Q: The target is the LPS export ABC transporter periplasmic protein LptC, from a Candidatus Melainabacteria bacterium.

Target sequence: MSTFFGKIFSKNTLKFVAALSIPAGLTYFWYYSNEQARIEMESYKKEQKENPLQDRVSIDNYELKEVDDQNNLRWQLTAKSGTMLTATKDVNLTEVVVVYYKDKQVKMRLTAPSGVANEGSRKVMLDSNKTTRVVAEGEPGKGRMESSKLELTKKNQFTATGGVNIDMPGVAKVTGNQAVGEFAKGGIRNVRVIGNTHSIVNI

Starting minibinder: DDEIEFNFPDPEKSDFGFFFLAVAQAGKLNKDGEEVEFTDDDGEKFKLKVEVEKDEEKKTTITKYNVEKLN

A model of the two together, with the target as the first chain:
């Protein structure tokens, strides 16, 4: 295996799946959230008639999955809790873990203590707390990015803010105030690290 | 404000592993206009070229690493 994702992520298939899996996962997340929100909304409407001040829907042990055409798990999002605000459809998540798979192997793990997701705006925000940062990791020990906040916005952009540390031990470390990137055709077109930038390379 | 920017020729190839490979190659370059050739895990050849832009008005330096595929 030439990289953490090398054999599982054959050159073109891996990039295509990895880059599409975030939007596809978010689409399935929104689809499942819509179906659960529809079911919860019907329950909420009934409860609203009985208790008209209810404006939130709570979900314990939130889970969302996506499978590929061969019924293999593509990614799984879990959160300890989800709270949907019925007026905006914002879903507030706690203790978020997203794991991406290819051929039953972990490709990437994204963790955050909290987050917000909204289907209408297609915005996903992950946030740190005082002790735990937002972390995106590839293969264990092969590369990671840490930040205080990570957003996925429209037009396939991501923005990491609040101090960014991009690190692959033994290879390189890049730090800055924020990092912005763009996707195209399932891959990364551009990455910018902005503000107080420093890089260290051990090769 | 300083910026470091990476630009990739083929988004379908530019996964997390390739990004770090490019970062490692960028560490070999120190001056505007320098280039380095490198090979990915699949044996394909690439060139990384650095362009340093200084904006004297804003007192910022933008270091751009442009990757292109070699035939």
């Amino acid at each position: 295996m030439s990289t953490f994702f090398g054999k599982i992520f054959s050159k073109n298939t891996l990039k295509f799946v990895a880059a599409l899996s975030i939007p596809a996962g978010l689409t399935y997340f929104w689809y499942y959230s819509n179906e659960q929100a529809r079911i919860e909304m019907e329950s909420y409407k009934k409860e609203q008639k009985e208790n008209p001040l209810q404006d939130r829907v709570s979900i314990d042990n939130y889970e969302l999955k996506e499978v590929d055409d061969q019924n293999n798990l593509r990614w799984q999002l879990t959160a300890k809790s989800g709270t949907m605000l019925t007026a905006t459809k914002d879903v507030n998540l706690t203790e978020v873990v997203v794991v991406y798979y290819k051929d039953k192997q972990v490709k990437m793990r994204l963790t955050a203590p909290s987050g917000v997701a909204n289907e209408g705006s297609r915005k996903v925000m992950l946030d740190s707390n005082k002790t735990t940062r937002v972390v995106a990791e590839g293969e264990p020990g092969k590369g990671r990015m840490e930040s205080s906040k990570l957003e996925l916005t429209k037009k396939n952009q991501f923005t990491a803010t609040g101090g960014v540390n991009i690190d692959m031990p033994g290879v390189a470390k890049v730090t800055g105030n924020q990092a912005v990137g763009e996707f195209a055709k399932g891959g990364i077109r551009n990455v910018r690290v902005i503000g107080n930038t420093h890089s260290i390379v051990n090769i | 404000d300083d910026e470091i920017e990476f630009n990739f020729p083929d988004p379908e190839k530019s996964d997390f592993g390739f990004f770090f490979l490019a970062v490692a190659q960028a560490g070999k370059l120190n001056k505007d206009g320098e280039e380095v050739e490198f090979t990915d895990d699949d044996g394909e050849k690439f060139k990384l070229k650095v362009e340093v832009e200084k904006d004297e008005e804003k007192k910022t330096t933008i270091t751009k690493y442009n990757v292109e595929k070699l035939n």

All structures and outcomes discussed here are a structural model's predictions, plausible but unverified by experiment.

What happens in the first step, with F to Q at position 6 and F to Y at position 20 of the binder?

A: The pair is a large predicted loss. In the starting binder, F6 on the first strand makes a backbone hydrogen bond with target V191, while F20 on the helix rests against target G143, I166, D167 and M168. The variant cannot be placed reliably. Both edits add polarity near hydrophobic surface, a possible cause, though their effects cannot be separated.

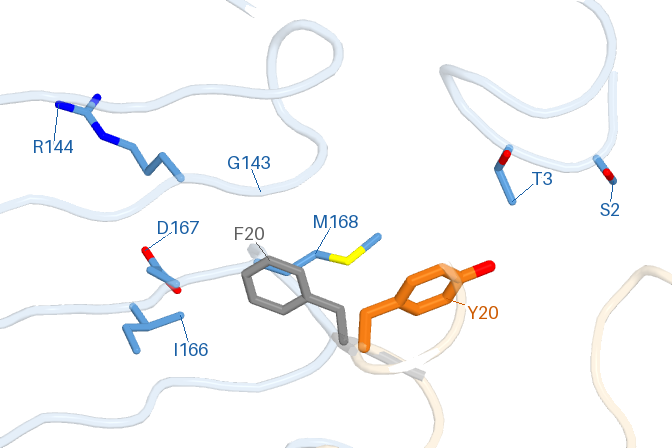
F to Y at position 20, overlaid on the earlier pose near target G143, I166 and M168, with the old side chain gray, the new one orange and target residues blue. The close-ups each come from a single predicted structure, whose polar contacts are dashed; some don't hold up in repeat predictions, and the text doesn't count them.

Q: What about E to M at position 3, I to N at position 4, D to L at position 15 and D to Q at position 42?

A: The calculation strongly disfavors them and finds no dependable binding arrangement. Methionine cannot keep binder E3's salt bridge to target R192, and asparagine may be a poor substitute for the hydrophobic I4 against target T197.

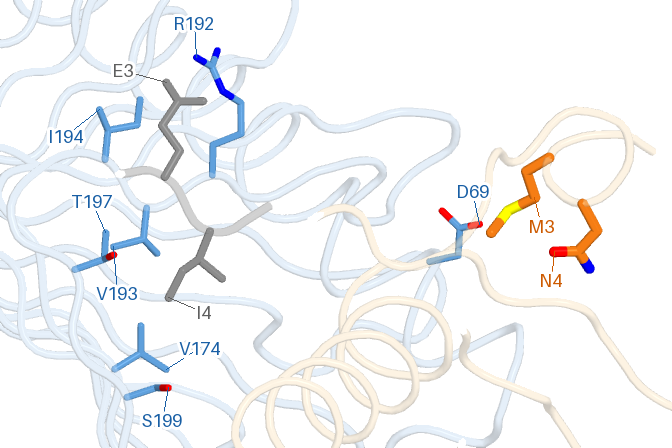
E to M at position 3 and I to N at position 4, overlaid on the earlier pose near target R192, I194 and T197.

Q: And E to R at position 12 with F to M at position 19?

A: This variant is predicted to bind far worse, and its placement is uncertain. Binder E12 lies against target K185, where arginine would bring like charges together. Binder F19 covers target I166 and V191, perhaps better than a flexible methionine can.

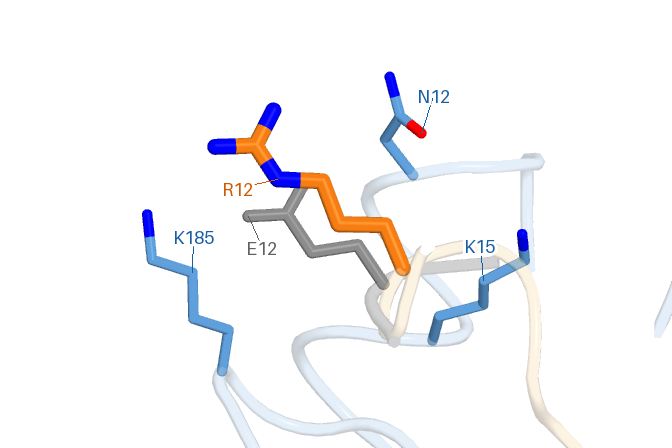
E to R at position 12, overlaid on the earlier pose near target K15 and K185.

Q: How does the binder fare with E to P at both positions 12 and 44?

A: That is a predicted loss, so the start remains the best design so far. Position 12 loses its contact with target K185, while position 44 has no lasting contact either way. The binder shifts, gaining a salt bridge from its D10 to target R189 but losing helix contacts with target D167 and A172. Proline's backbone constraints may drive the shift.

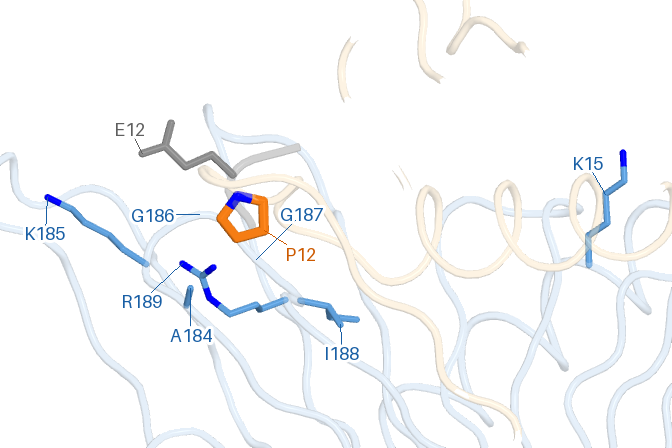
E to P at position 12, near target A184, K185 and R189.

Q: What comes of D to S at position 2 and F to M at position 20?

A: They give a predicted gain, and both are carried forward. Binder S2 keeps the backbone pairing with target G195 and adds hydrogen bonds to target T197, including its backbone. M20 retains target I166, D167 and M168, exchanging G143 for A172. The extra bonds, the pliable hydrophobic side chain or both could account for the gain.

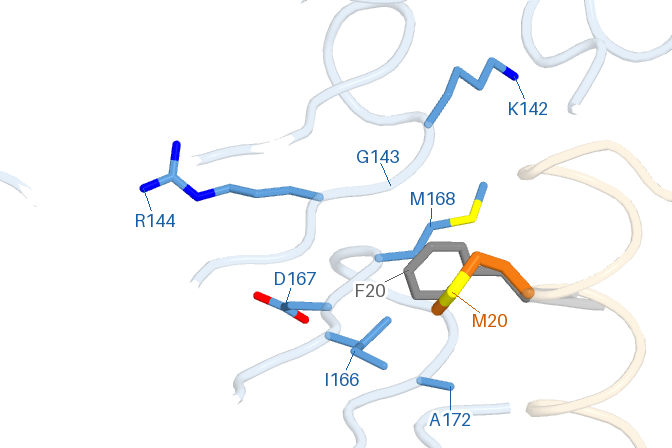
F to M at position 20, beside target I166, D167, M168 and A172.

Q: The next step has E to Q at position 3 and D to S at position 15. What changes?

A: Predicted binding stays about level, and neither edit is kept. Binder Q3 still lies against target R192 and I194, and binder E5 takes over the salt bridge to R192, which may compensate. Position 15 only grazes target I188 with either residue.

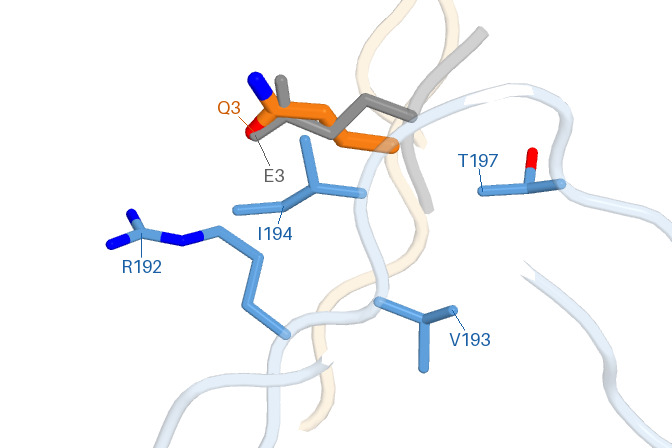
E to Q at position 3, beside target R192 and I194.

Q: What about E to G at position 3, E to Y at position 12, D to E at position 15 and A to S at position 24?

A: Together they cause a large predicted loss. Glycine gives up the salt bridge to target R192 and tends to destabilize strands. Binder A24 sits against target I203, whereas S24 only brushes target M168, V171 and A172. Both Y12 and E15 gain bonds to target K102, apparently too little to compensate.

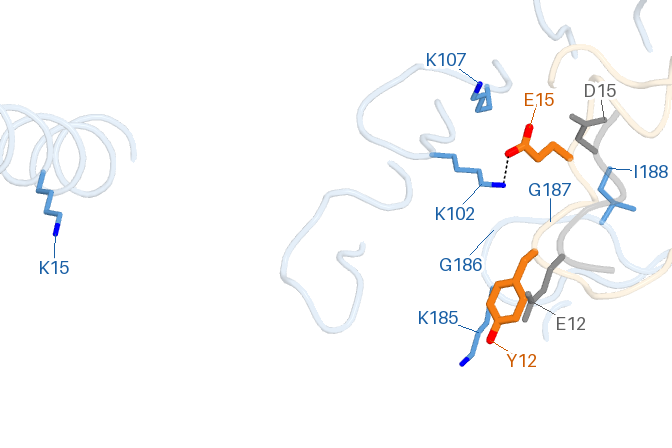
D to E at position 15 and E to Y at position 12, near target K102, K107 and K185.

Q: And I to T at position 4, E to A at position 5, F to P at position 16 and D to S at position 40?

A: The set is heavily disfavored by the calculation, with no settled placement. Proline removes binder F16's ring from target G143 and R144 and could distort the helix. The edits at positions 4 and 5 also shrink side chains that meet target T197 and R192.

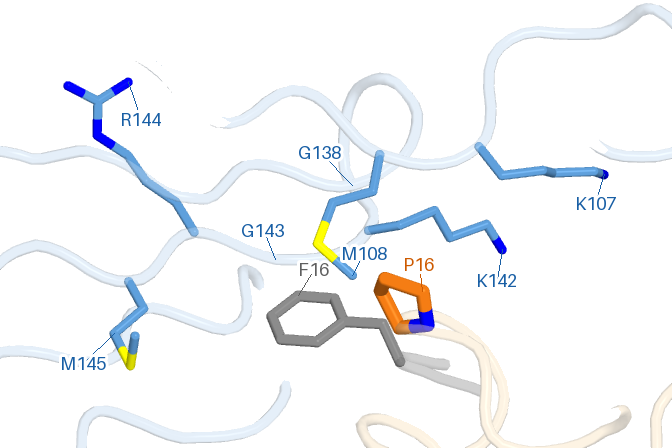
F to P at position 16, near target M108, G143 and R144.

Q: What follows from D to S at position 1, F to W at position 6, N to I at position 7 and N to T at position 30?

A: This version is predicted to bind better and becomes the best design so far. Binder W6 keeps the backbone bond to target V191 and adds packing against target V174 and V191, while binder F19 gains target I188. I7 makes only glancing contact, and S1 and T30 make none that persists. A larger ring on hydrophobic surface is a tempting explanation, but this step does not isolate it.

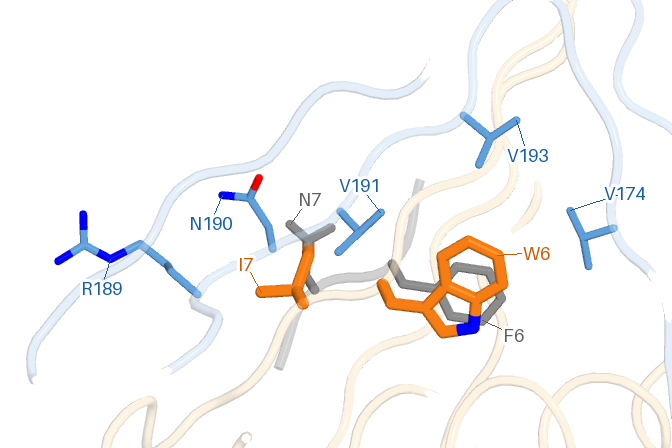
F to W at position 6 and N to I at position 7, near target V174, N190 and V191.

Q: How about F to S at position 16 with M to L at position 20?

A: A large predicted loss follows, leaving no trustworthy pose. Binder F16 now nestles among target M108, A136, E137, G138, R144 and M145, a site that serine is probably too small to fill. Branched leucine may also fit less well than M20 beside target G143 and I166.

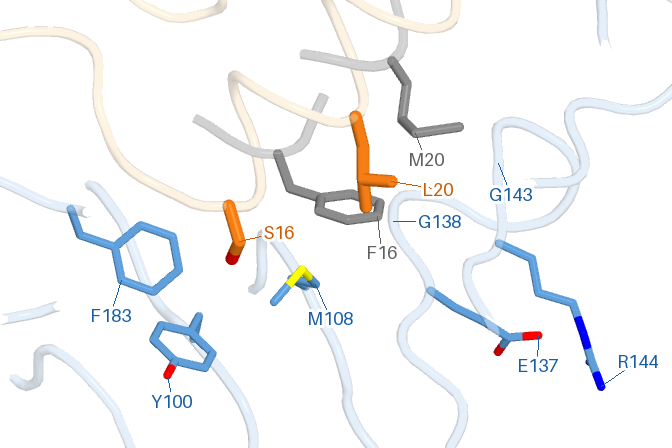
F to S at position 16 and M to L at position 20, near target M108, E137, G143 and R144.

Q: What do S to A at position 14 and F to L at position 18 do?

A: The calculation favors them, and both join the best design so far. Like the serine, binder A14 touches target I188 and pairs with its backbone. Position 18 has no stable contact before or after. Elsewhere, binder E5 gains a hydrogen bond to target N190, while S2 and W6 lose some packing. These contacts do not clearly explain the gain.

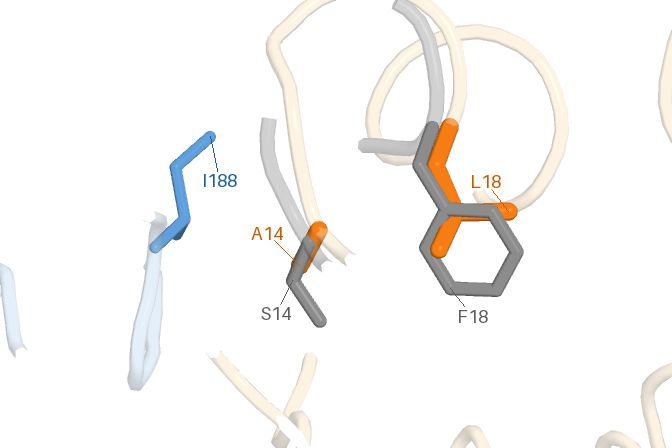
S to A at position 14 and F to L at position 18, with target I188.

Q: What about E to Q at position 3, W to F at position 6, F to D at position 8 and M to A at position 20?

A: The result is predicted to bind much worse. Binder D8 hydrogen-bonds with target R189 and N190 but lacks F8's packing against target I188 and R189. A20 meets target M168 and V171 instead of G143 and I166, and position 6 loses target V174. Q3 keeps target I194. Lost hydrophobic bulk is a plausible cause.

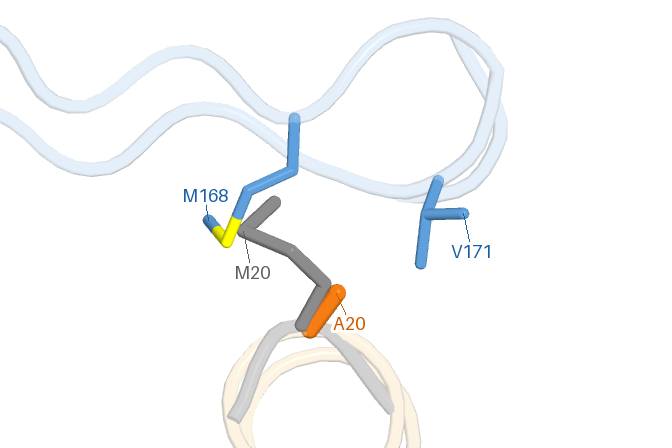
M to A at position 20, with the old binder overlaid on the new pose near target M168 and V171.

Q: And F to L at position 8 with A to K at position 14?

A: They are strongly disfavored by the calculation, which yields no convincing complex. Binder F8 and A14 both contact target I188. Removing the ring may loosen that packing, and a long, charged lysine may crowd it.

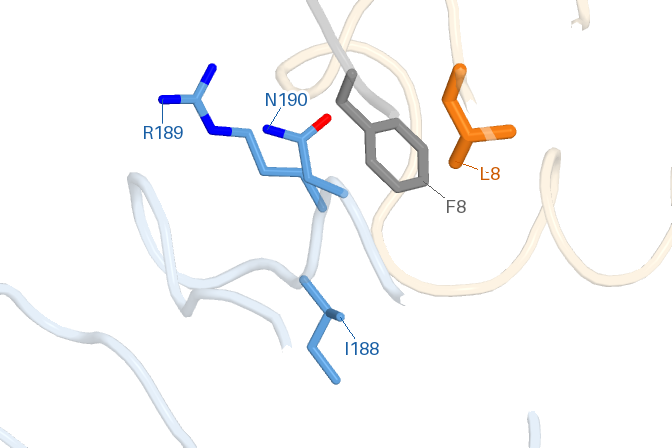
F to L at position 8, beside target I188, R189 and N190.

Q: What happens with W to F at position 6 and K to N at position 59?

A: Predicted binding is essentially unchanged, and the edits are not kept. Binder F6 loses target V174 but preserves the backbone bond to target V191, and binder V23 picks up V174. Position 59 has no sustained contact. Either ring therefore seems acceptable, which cautions against crediting tryptophan alone for the earlier gain.

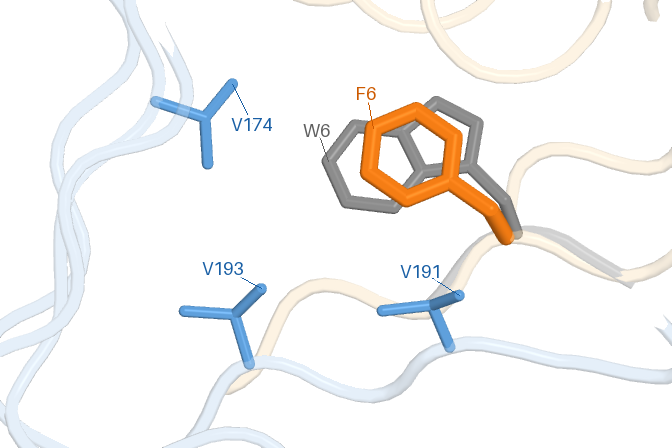
W to F at position 6, near target V174, V191 and V193.

Q: How do I to V at position 4, E to Q at position 12, A to Q at position 14 and M to L at position 20 fare?

A: The predicted loss is large, and the new contacts are uncertain. All four original residues touch the target: I4 at T197, E12 at K185, A14 at I188, and M20 at G143 and I166. Leucine at position 20 again accompanies a loss, but again with other edits.

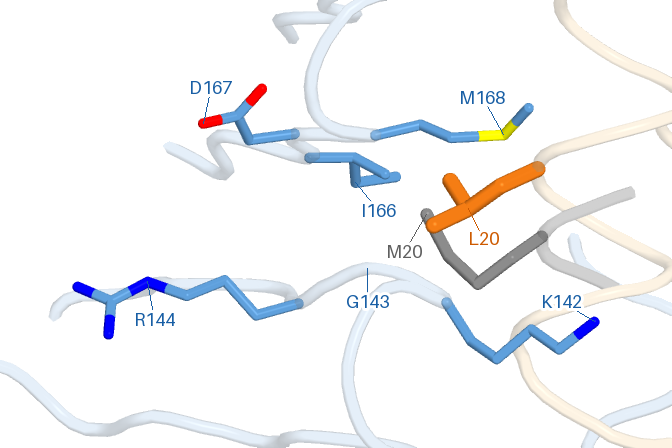
M to L at position 20, near target G143, I166 and M168.

Q: What about E to Q at position 3, F to V at position 16, M to K at position 20 and V to Q at position 23?

A: This design is predicted to bind far worse and has no well-defined pose. Valine shrinks the side chain facing target M108 and R144, while lysine and glutamine replace two hydrophobic neighbors of target I166. Since Q3 is tolerated in an earlier step, the helix edits are the likelier cause.

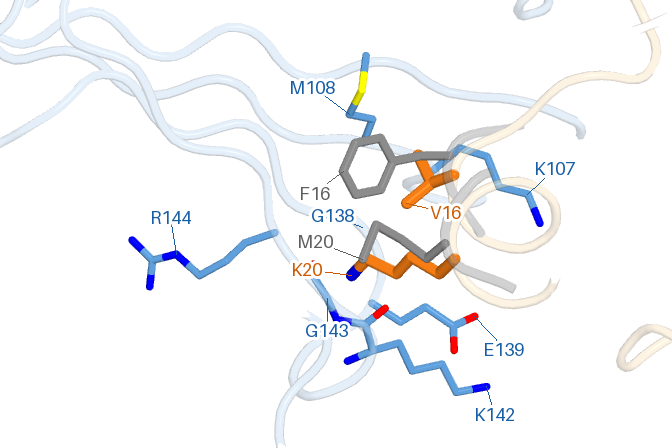
F to V at position 16 and M to K at position 20, overlaid on the earlier pose near target M108, K142 and R144.

Q: And E to K at position 3 with G to L at position 27?

A: The calculation disfavors the pair sharply and cannot position the binder with confidence. Binder E3 rests on target I194, and lysine there might be repelled by nearby target R192. Binder G27 just skims target V201, so leucine may lack room.

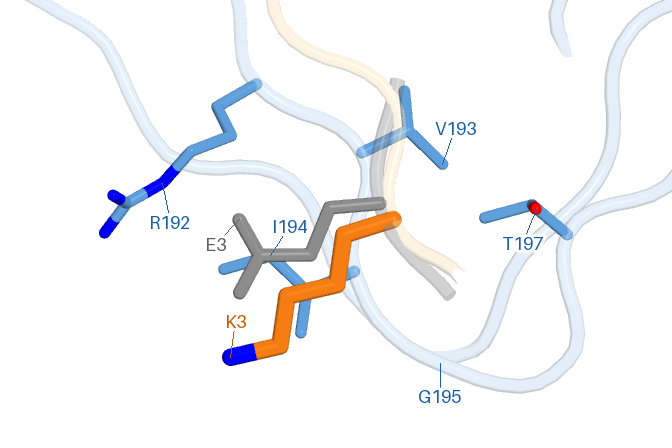
E to K at position 3, overlaid on the earlier pose near target R192 and I194.

Q: What comes of I to H at position 7 and A to H at position 14?

A: They bring a large predicted loss. Binder H7 gains a hydrogen bond to target N190 as E5 loses its own. H14 gives up the backbone pairing with target I188, binder F8 loses its packing there, and binder D15 approaches the like-charged target E139. Bulk at position 14 may push the loop away.

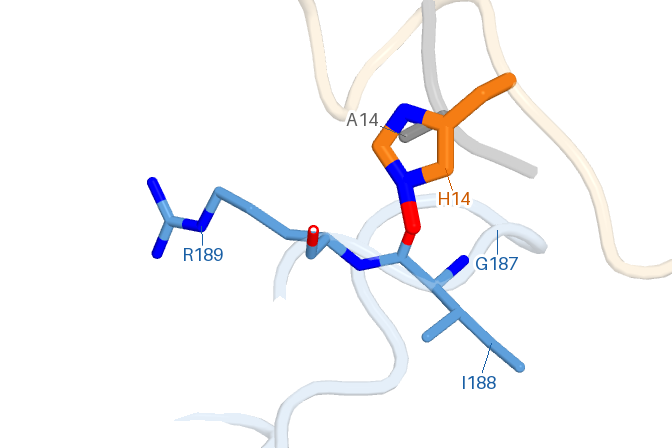
A to H at position 14, near target G187, I188 and R189.

Q: Which design is best overall?

A: It is the one with S1, S2, W6, I7, A14, L18, M20 and T30, which is predicted to bind far better than the start and has a confidently modelled interface.

Final sequence: SSEIEWIFPDPEKADFGLFMLAVAQAGKLTKDGEEVEFTDDDGEKFKLKVEVEKDEEKKTTITKYNVEKLN

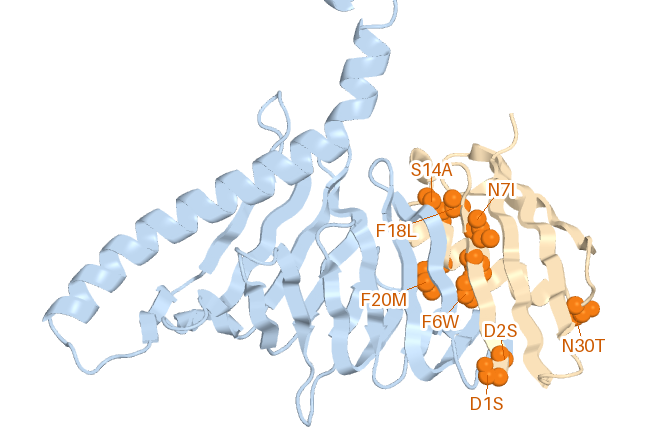
The final complex, with the target pale blue, the binder pale orange and side chains that differ from the start as orange spheres.

Q: What does this target want from a binder?

A: The predictions favor a strand that pairs with the target's backbone, joining binder positions 2, 4, 6 and 8 to target G195, V193, V191 and R189. The favored strand has serine at 2 to bond with target T197, isoleucine at 4, tryptophan or phenylalanine at 6, and phenylalanine at 8. Glutamate or glutamine suits position 3. In the loop, glutamate at 12 meets target K185, and a small residue at 14 allows backbone pairing with target I188.

On the helix, the predictions favor a hydrophobic face, with F16 against target M108 and R144, and F19, M20 and V23 around target I166.

They argue against small or polar replacements on that face, losing the rings at 6 and 8, bulk at 14 or 27, positive charge at 3 or 12, and proline at 12 or 16. Because every step combines edits, these preferences for single positions remain inferences.